# A nanobody against an ArsR family regulator

The nanobody covered a compact patch on an ArsR family transcriptional regulator from Actinoplanes xinjiangensis. The patch took in one face of an arginine-bearing helix, the end of a neighbouring helix and the short loop that follows it.

Target sequence: MPELDTAFAALGDPVRRALVTRLSRGDATVGELAEPFGLTQQAISHHIGVLRRSGLIEQRREGTRRPCRLRVDRLSQLGTWIDEQRQAWDDRLDTLDRHLTDGETPR

Starting nanobody: QVQLQESGGGLVQAGGSLRLSCAASGNSFDIDTIGWYRQAPGKEREFVAAIILGDYTNYADSVKGRFTISRDNAKNTVYLQMNSLKPEDTAVYYCASIVSDYWGQGTQVTVSS

Predicted complex (target, then binder):
């Protein structure tokens, strides 16, 4: 759970959320990301650094390029944690509801 | 299928104003993150302005204070208000989804001196 804090914090910024959305459609270098966002390569590199330290993206050398790639497994972990909290709450309400509707069942 | 369509271009004298529109067609197109770009003859396409997730805006230095990007969710449309136009603003203007590969066809803006 400690690593969830850094991932959620990284997604608190709208530019970083848009970068994640862009990378969900395909890999891109810092240079390829900078122009469409109207940001310098230095600014994009900073955002990419935050995303990389949070585990949401990775970079690796591919020839002369260093594309950024979304860690879909890491993003899925965030979604799973959210779904688990919602499901646990729904399950408790369902159990309570069954007990309330079945409270007079003969033994 | 989602498509983007620019409109509002035209001929205007220096110092004038135009408002460009970027309308999305399709049932589920998300106009939250839209950029405007321009390309003058013989030059590379350049960034003009962006609206990111419907709220955060960013502008090229050359247009700051003169251009304003905004969104009307009810009309599924992004606008670029261009004031104090200069001859160097003459270009074909394109809107595009920053986070996807959907581009408009472009609209010509010509600013006469």
């Amino acid at each position: 759970m400690p690593e969830l804090d850094t991932a959620f914090a990284a997604l608190g910024d709208p530019v970083r959320r848009a970068l994640v959305t862009r990378l969900s459609r395909g890999d891109a270098t810092v240079g390829e990301l900078a122009e469409p966002f109207g940001l310098t390569q230095q600014a994009i590199s900073h955002h990419i650094g935050v995303l990389r330290r949070s585990g949401l993206i990775e970079q690796r050398r591919e020839g002369t390029r260093r594309p950024c790639r979304l860690r879909v497994d890491r993003l899925s972990q965030l979604g799973t944690w959210i779904d688990e909290q919602r499901q646990a709450w729904d399950d408790r309400l369902d159990t309570l509801d069954r007990h309330l509707t079945d409270g007079e069942t003969p033994r | 299928q989602v498509q983007l369509q620019e409109s509002g271009g035209g001929l205007v004298q220096a110092g004038g104003s135009l408002r460009l529109s970027c309308a999305a067609s399709g049932n589920s197109f998300d106009i939250d993150t839209i950029g405007w770009y321009r390309q003058a003859p013989g030059k590379e396409r350049e960034f003009v302005a962006a609206i990111i997730l419907g709220d955060y805006t960013n502008y090229a230095d050359s247009v700051k204070g003169r251009f304003t990007i905004s969104r009307d969710n009810a009309k599924n449309t992004v606008y670029l208000q261009m004031n104090s136009l200069k001859p160097e603003d003459t270009a074909v203007y394109y809107c595009a989804s920053i986070v996807s590969d959907y581009w408009g066809q472009g609209t010509q803006v010509t600013v006469s001196s």

Nothing here was measured: the structures were modelled, and every effect on binding is a computational judgement of the predicted interface. Residues are numbered sequentially along each chain, not by an antibody scheme.

At the start, the binder's CDR2 lay across the patch, with Leu53 on the target's Pro14 and Arg17, Tyr56 on its Val15, and Ile52 on its Val15 and Phe37. Binder Asn58 hydrogen-bonded to the backbone of target Phe37 and Gly38. In CDR3, Ile98 rested on the target's Pro36 and Phe37, while Val99 lay against its Ala18, Thr21 and Arg22 and made a backbone hydrogen bond to its Arg25. From the framework, Tyr37 touched target Pro36 and hydrogen-bonded to its backbone, and Phe47 covered target Phe37 and Gly38.

Each mutant was built on the running best and compared with it. Mutated positions always belong to the binder.

## CDR1 and CDR2 along the target helix

If threonine 33 were changed to valine, binding would probably be compromised. This CDR1 threonine had only grazed the target's Ala18, yet the mutant could not be placed on the target with confidence. Valine has nearly the same shape, with a methyl in place of the hydroxyl. The hydroxyl may therefore have mattered, although the contacts did not show how.

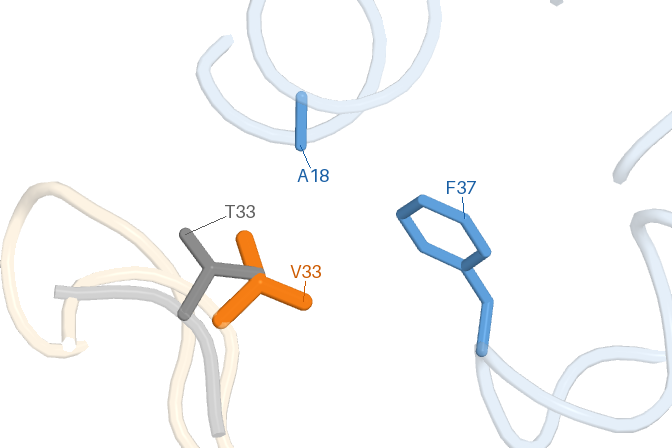
Threonine 33 to valine beside target Ala18 and Phe37, with the old side chain in gray, the new one in orange and target residues in blue. Dashes in these pictures mark polar contacts in a single prediction; the description keeps to bonds found in a majority of the models.

Aspartate 55 to glutamate, set against the running best, gave the predicted advantage to the mutant. Neither side chain held a steady contact with the target from this CDR2 position. The gain appeared elsewhere, as a salt bridge between binder Asp30 and target Arg25. Glutamate carries the same charge on a longer arm, but the contacts did not explain its link to that distant bridge. This mutant became the running best.

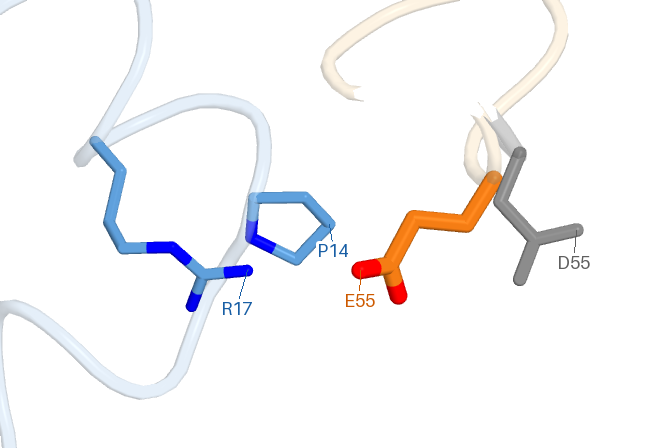
Aspartate 55 to glutamate, with target Pro14 and Arg17.

## CDR3 and the surroundings of target Phe37

The computed verdict on valine 99 to aspartate was greatly reduced binding. In the running best, this CDR3 valine lay against the target's Thr21 and Arg22, and the mutant had no reliable binding position. An acid near an arginine can look attractive, but much of an arginine side chain is hydrocarbon. The valine probably used that nonpolar surface, where a carboxylate would be costly to shield from water.

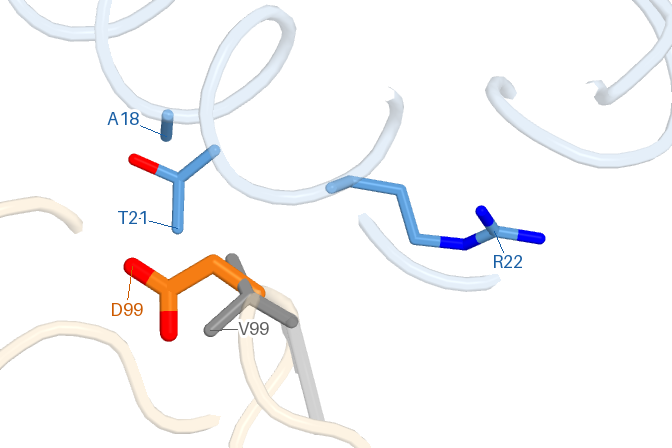
Valine 99 to aspartate, with target Ala18, Thr21 and Arg22.

Should valine 99 to tyrosine be adopted, the target would be held far more weakly, according to the prediction. The snug contact with target Thr21 and Arg22 again gave way to an uncertain placement. With both a small acid and a large ring disfavored, the site seemed to call for a compact nonpolar side chain. Valine stayed.

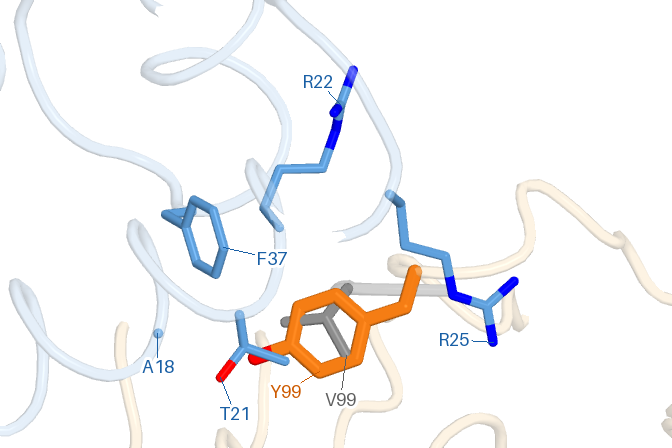
Valine 99 to tyrosine, with target Ala18, Thr21, Arg22, Arg25 and Phe37.

Against the target, the alanine 50 to proline mutant was predicted to perform far worse than the running best. Ala50, at the base of CDR2, had just brushed the target's Phe37, and no dependable complex emerged with proline. Proline lacks a backbone NH and restricts the chain, so it may have distorted the strand that supports CDR2.

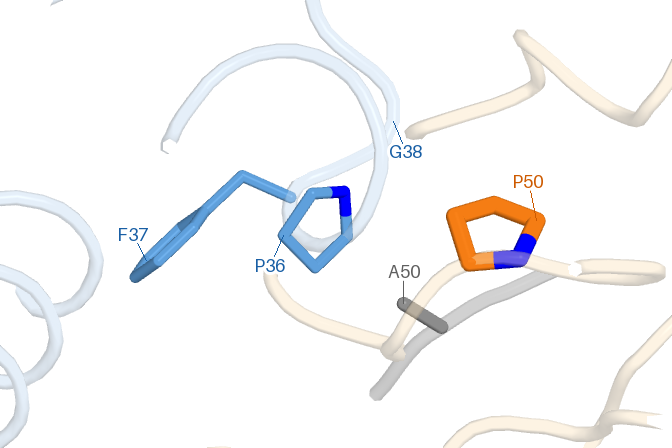
Alanine 50 to proline, with target Pro36, Phe37 and Gly38.

If leucine 53 to phenylalanine and isoleucine 98 to tryptophan were made together, binding would probably be badly compromised. Leu53 had rested on the target's Pro14 and Arg17, and Ile98 on its Pro36 and Phe37. With aromatic rings at both sites, the binder's placement became uncertain. Crowding was a plausible cause, but this mutant could not show which mutation was responsible.

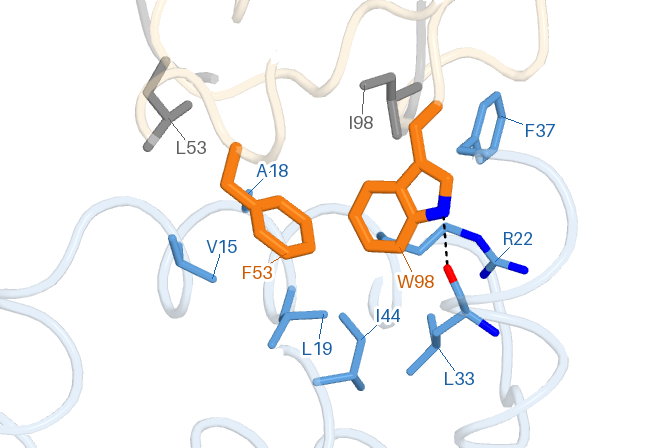
Leucine 53 to phenylalanine and isoleucine 98 to tryptophan, with target residues including Val15, Ala18, Leu19, Arg22 and Phe37.

Comparing glutamate 55 to glutamine plus asparagine 58 to aspartate with the running best gave the running best a large predicted advantage. Glu55 had no steady partner, whereas Asn58 had hydrogen-bonded to the backbone of the target's Phe37 and Gly38. The mutant yielded no trustworthy arrangement. Asparagine can donate hydrogen bonds to backbone carbonyls and a charged aspartate cannot, which made position 58 the likelier cause, though the pair alone could not settle it.

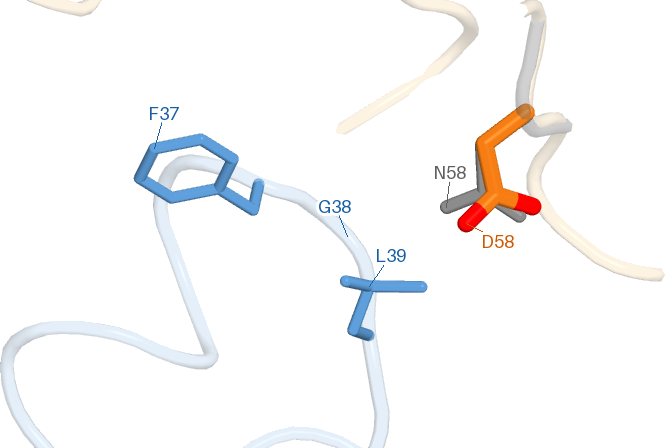
Asparagine 58 to aspartate, with the mutant laid onto the earlier design's pose beside target Phe37, Gly38 and Leu39.

For isoleucine 98 to leucine, the modelled verdict was sharply reduced binding. The isoleucine had fitted against target Pro36 and Phe37, but the leucine mutant found no convincing position. The two residues are equal in size and similarly hydrophobic, differing in where they branch. Shape therefore appeared to matter here, beyond nonpolar character alone.

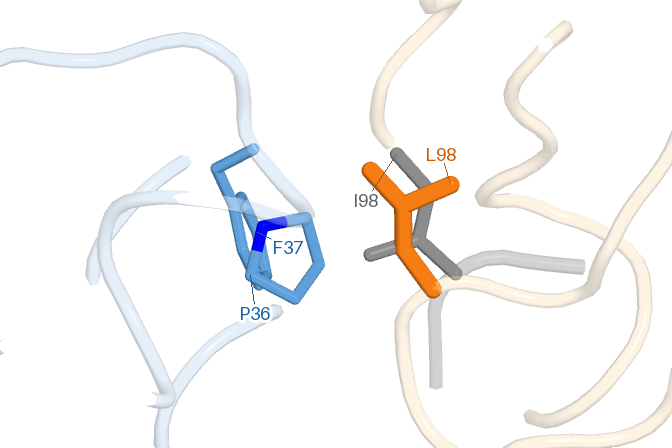
Isoleucine 98 to leucine, with target Pro36 and Phe37.

Should tyrosine 56 to arginine and isoleucine 98 to proline be adopted together, the target would be expected to be held more weakly. Tyr56 had touched the target's Pro14; Arg56 touched Pro14 and Val15 and formed a salt bridge with target Asp13. Pro98 kept the contacts with target Pro36 and Phe37, and binder Val99 now reached Phe37 too. However, binder Asn58 lost its hydrogen bond to the backbone of target Gly38. The new contacts apparently did not make up for what was disturbed, and neither mutation was kept.

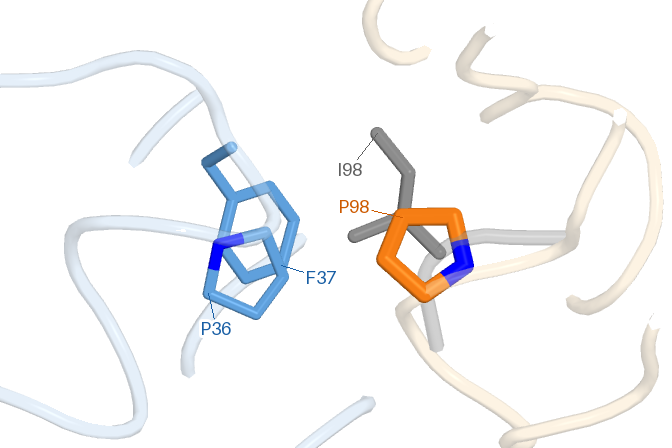
Isoleucine 98 to proline, with target Pro36 and Phe37.

## The CDR2 loop and position 98

The leucine 53 to isoleucine mutant performed worse against the target than the running best in the prediction. Leucine had sat firmly on target Pro14 and Arg17, which isoleucine only skimmed. Binder Ser100 gained a contact with target Arg25, apparently too little to compensate. Branching closer to the backbone may have made it harder for residue 53 to lie along this surface.

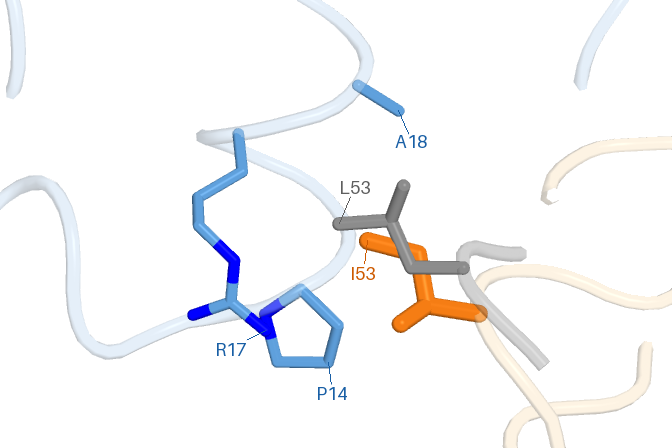
Leucine 53 to isoleucine, with target Pro14, Arg17 and Ala18.

If glutamate 55 alone were changed to glutamine, binding would probably be about the same. Where the glutamate had no steady contact, glutamine lightly touched target Pro14 and Arg17, while binder Tyr56 slipped off Pro14. The charge at position 55 thus seemed dispensable in this design. The result also pointed to aspartate 58 as the main liability in the earlier double mutant. Glu55 was retained.

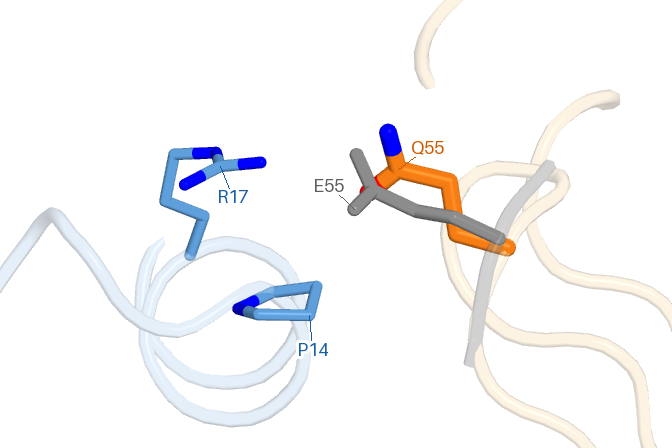
Glutamate 55 to glutamine, with target Pro14 and Arg17.

Between leucine 53 to aspartate and the running best, the computed advantage went to the mutant. Aspartate preserved the leucine's contacts with target Pro14 and Arg17 and added a salt bridge to Arg17. It branches at the same carbon as leucine, so it plausibly kept the fit while supplying a complementary charge. This became the running best, in which binder Glu55 also lay on Pro14 and paired with Arg17.

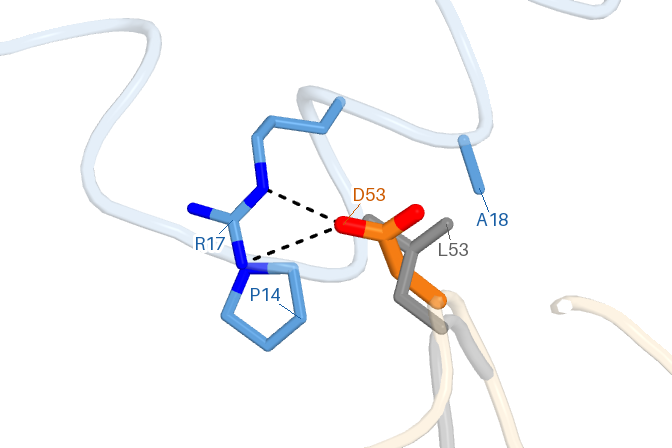
Leucine 53 to aspartate, with target Pro14, Arg17 and Ala18.

The predicted verdict on isoleucine 98 to phenylalanine was much weaker binding. Isoleucine's contact with target Pro36 and Phe37 was replaced by a complex that could not be modelled with confidence. The ring may have been too bulky, in keeping with the earlier tryptophan mutant, though the leucine result suggested that size was not the only constraint.

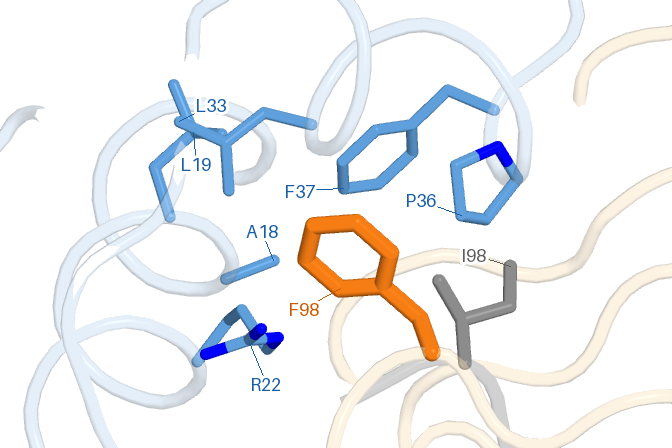
Isoleucine 98 to phenylalanine, with target Ala18, Leu19, Arg22, Leu33, Pro36 and Phe37.

Should aspartate 53 to glutamate and isoleucine 98 to leucine both be adopted, the modelled hold on the target would be weaker. Glu53 kept the aspartate's contacts, including the salt bridge with target Arg17. Leu98 still touched target Phe37 but no longer Pro36. Binder Ile52 gained target Pro14, but binder Glu55 lost both Pro14 and its bridge to Arg17, and binder Tyr56 lost target Val15. The longer acid may have displaced its neighbour, but leucine 98 had already been unfavorable alone, so glutamate 53 could not be singled out.

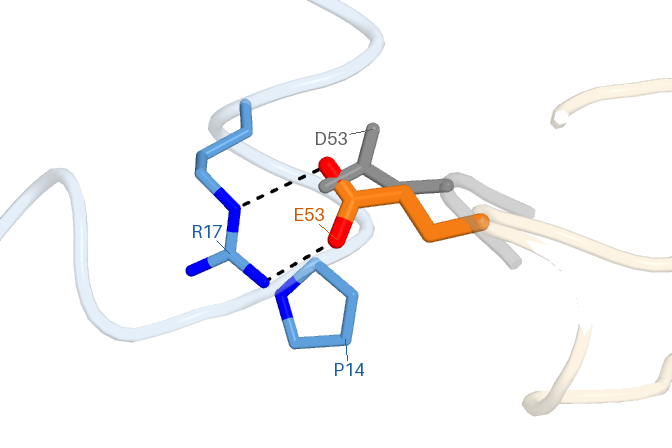
Aspartate 53 to glutamate, with target Pro14 and Arg17.

Against the target, the mutant combining glutamate 55 to isoleucine with asparagine 58 to isoleucine was predicted to fall short of the running best. Ile55 made no steady contact, giving up target Pro14 and the salt bridge to Arg17. Ile58 touched target Leu39 in place of the hydrogen bonds to the Phe37 and Gly38 backbone. Binder Asp53 also stopped lying against Arg17. Nonpolar side chains seemed a poor exchange for these polar interactions, although the two effects could not be separated.

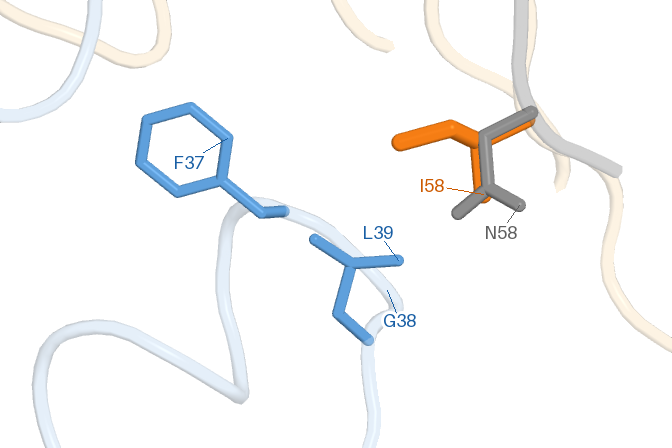
Asparagine 58 to isoleucine, with target Phe37, Gly38 and Leu39.

## CDR1 and the margins of the interface

If serine 28 were changed to proline, binding would probably be essentially untouched. Neither residue made steady contact with the target. This stretch of CDR1 seemed able to accommodate a rigid ring, unlike position 50, but it offered no predicted gain and serine stayed.

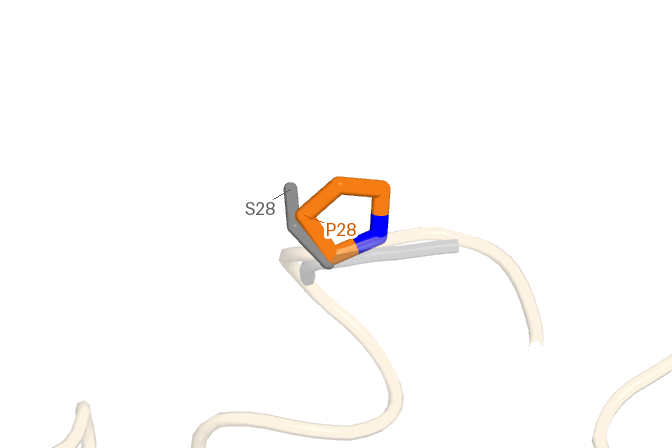
Serine 28 to proline, with no target residue close enough to be drawn.

Threonine 33 to isoleucine versus the running best came out heavily in favor of the running best in the modelling. The threonine had lightly touched target Ala18 and Phe37, and the mutant had no well-defined placement. Like valine, isoleucine removes the hydroxyl, and it adds bulk as well. Both results suggested a need for a small polar residue, despite how little contact it made.

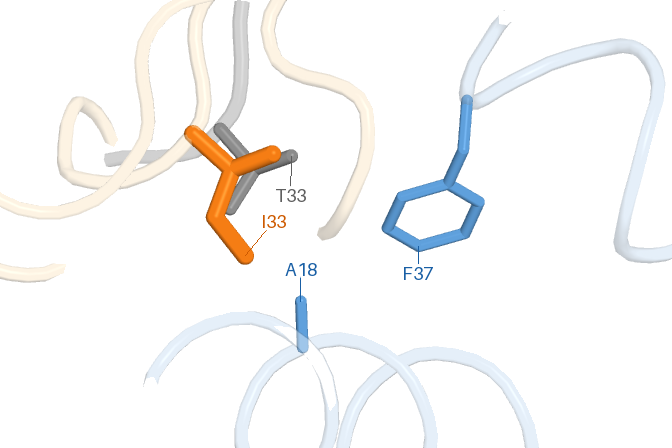
Threonine 33 to isoleucine, with target Ala18 and Phe37.

The computed verdict on threonine 57 to leucine together with aspartate 101 to glycine was improved binding. Neither position, the former in CDR2 and the latter in CDR3, had steady contact with the target before or after. A change in loop conformation was possible, but the contacts offered no explanation and neither mutation could be credited alone. Both were carried forward.

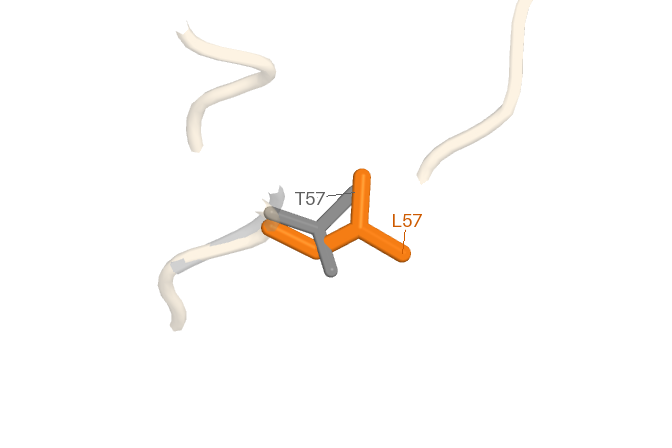
Threonine 57 to leucine, with no target residue close enough to be drawn.

## The complex as a whole

That mutant was the best design overall. It carried leucine 53 to aspartate, aspartate 55 to glutamate, threonine 57 to leucine and aspartate 101 to glycine. Its interface was modelled with confidence, and it was predicted to bind far better than the starting nanobody.

Final nanobody: QVQLQESGGGLVQAGGSLRLSCAASGNSFDIDTIGWYRQAPGKEREFVAAIIDGEYLNYADSVKGRFTISRDNAKNTVYLQMNSLKPEDTAVYYCASIVSGYWGQGTQVTVSS

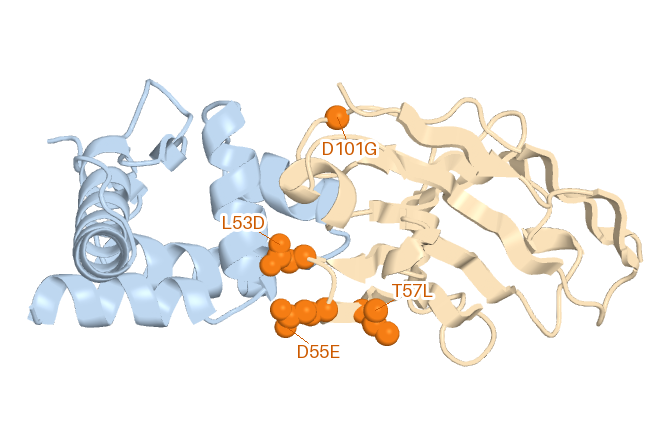
The whole final complex, with the target in pale blue, the binder in pale orange and the side chains that differ from the start as orange spheres.

## What this target wants from a binder

The predictions favored a closely fitted nonpolar centre. Binder Ile98 on target Pro36 and Phe37, and compact Val99 on target Ala18, Thr21 and Arg22, were never bettered. Binder Phe47 and Ile52 completed the cover of target Phe37, and Tyr37 hydrogen-bonded to the Pro36 backbone, though these positions went untested. Binder Tyr56 covered target Pro14 and Val15.

Around that centre, they favored acids facing the target's Arg17 and Arg25. Binder Asp53 was the clearest case, joined by Glu55 at Arg17, while Asp30 paired with Arg25. They also favored a hydrogen-bond donor such as Asn58 for the backbone of target Phe37 and Gly38, and a small polar threonine at binder position 33. Leu57 and Gly101 were favored as a pair, for reasons that remained unclear.

In the binder, the predictions argued against aromatic bulk at 98 or 99, leucine at 98, an acid at 99 and probably at 58, isoleucine at 53, nonpolar replacements at 33 and proline at 50.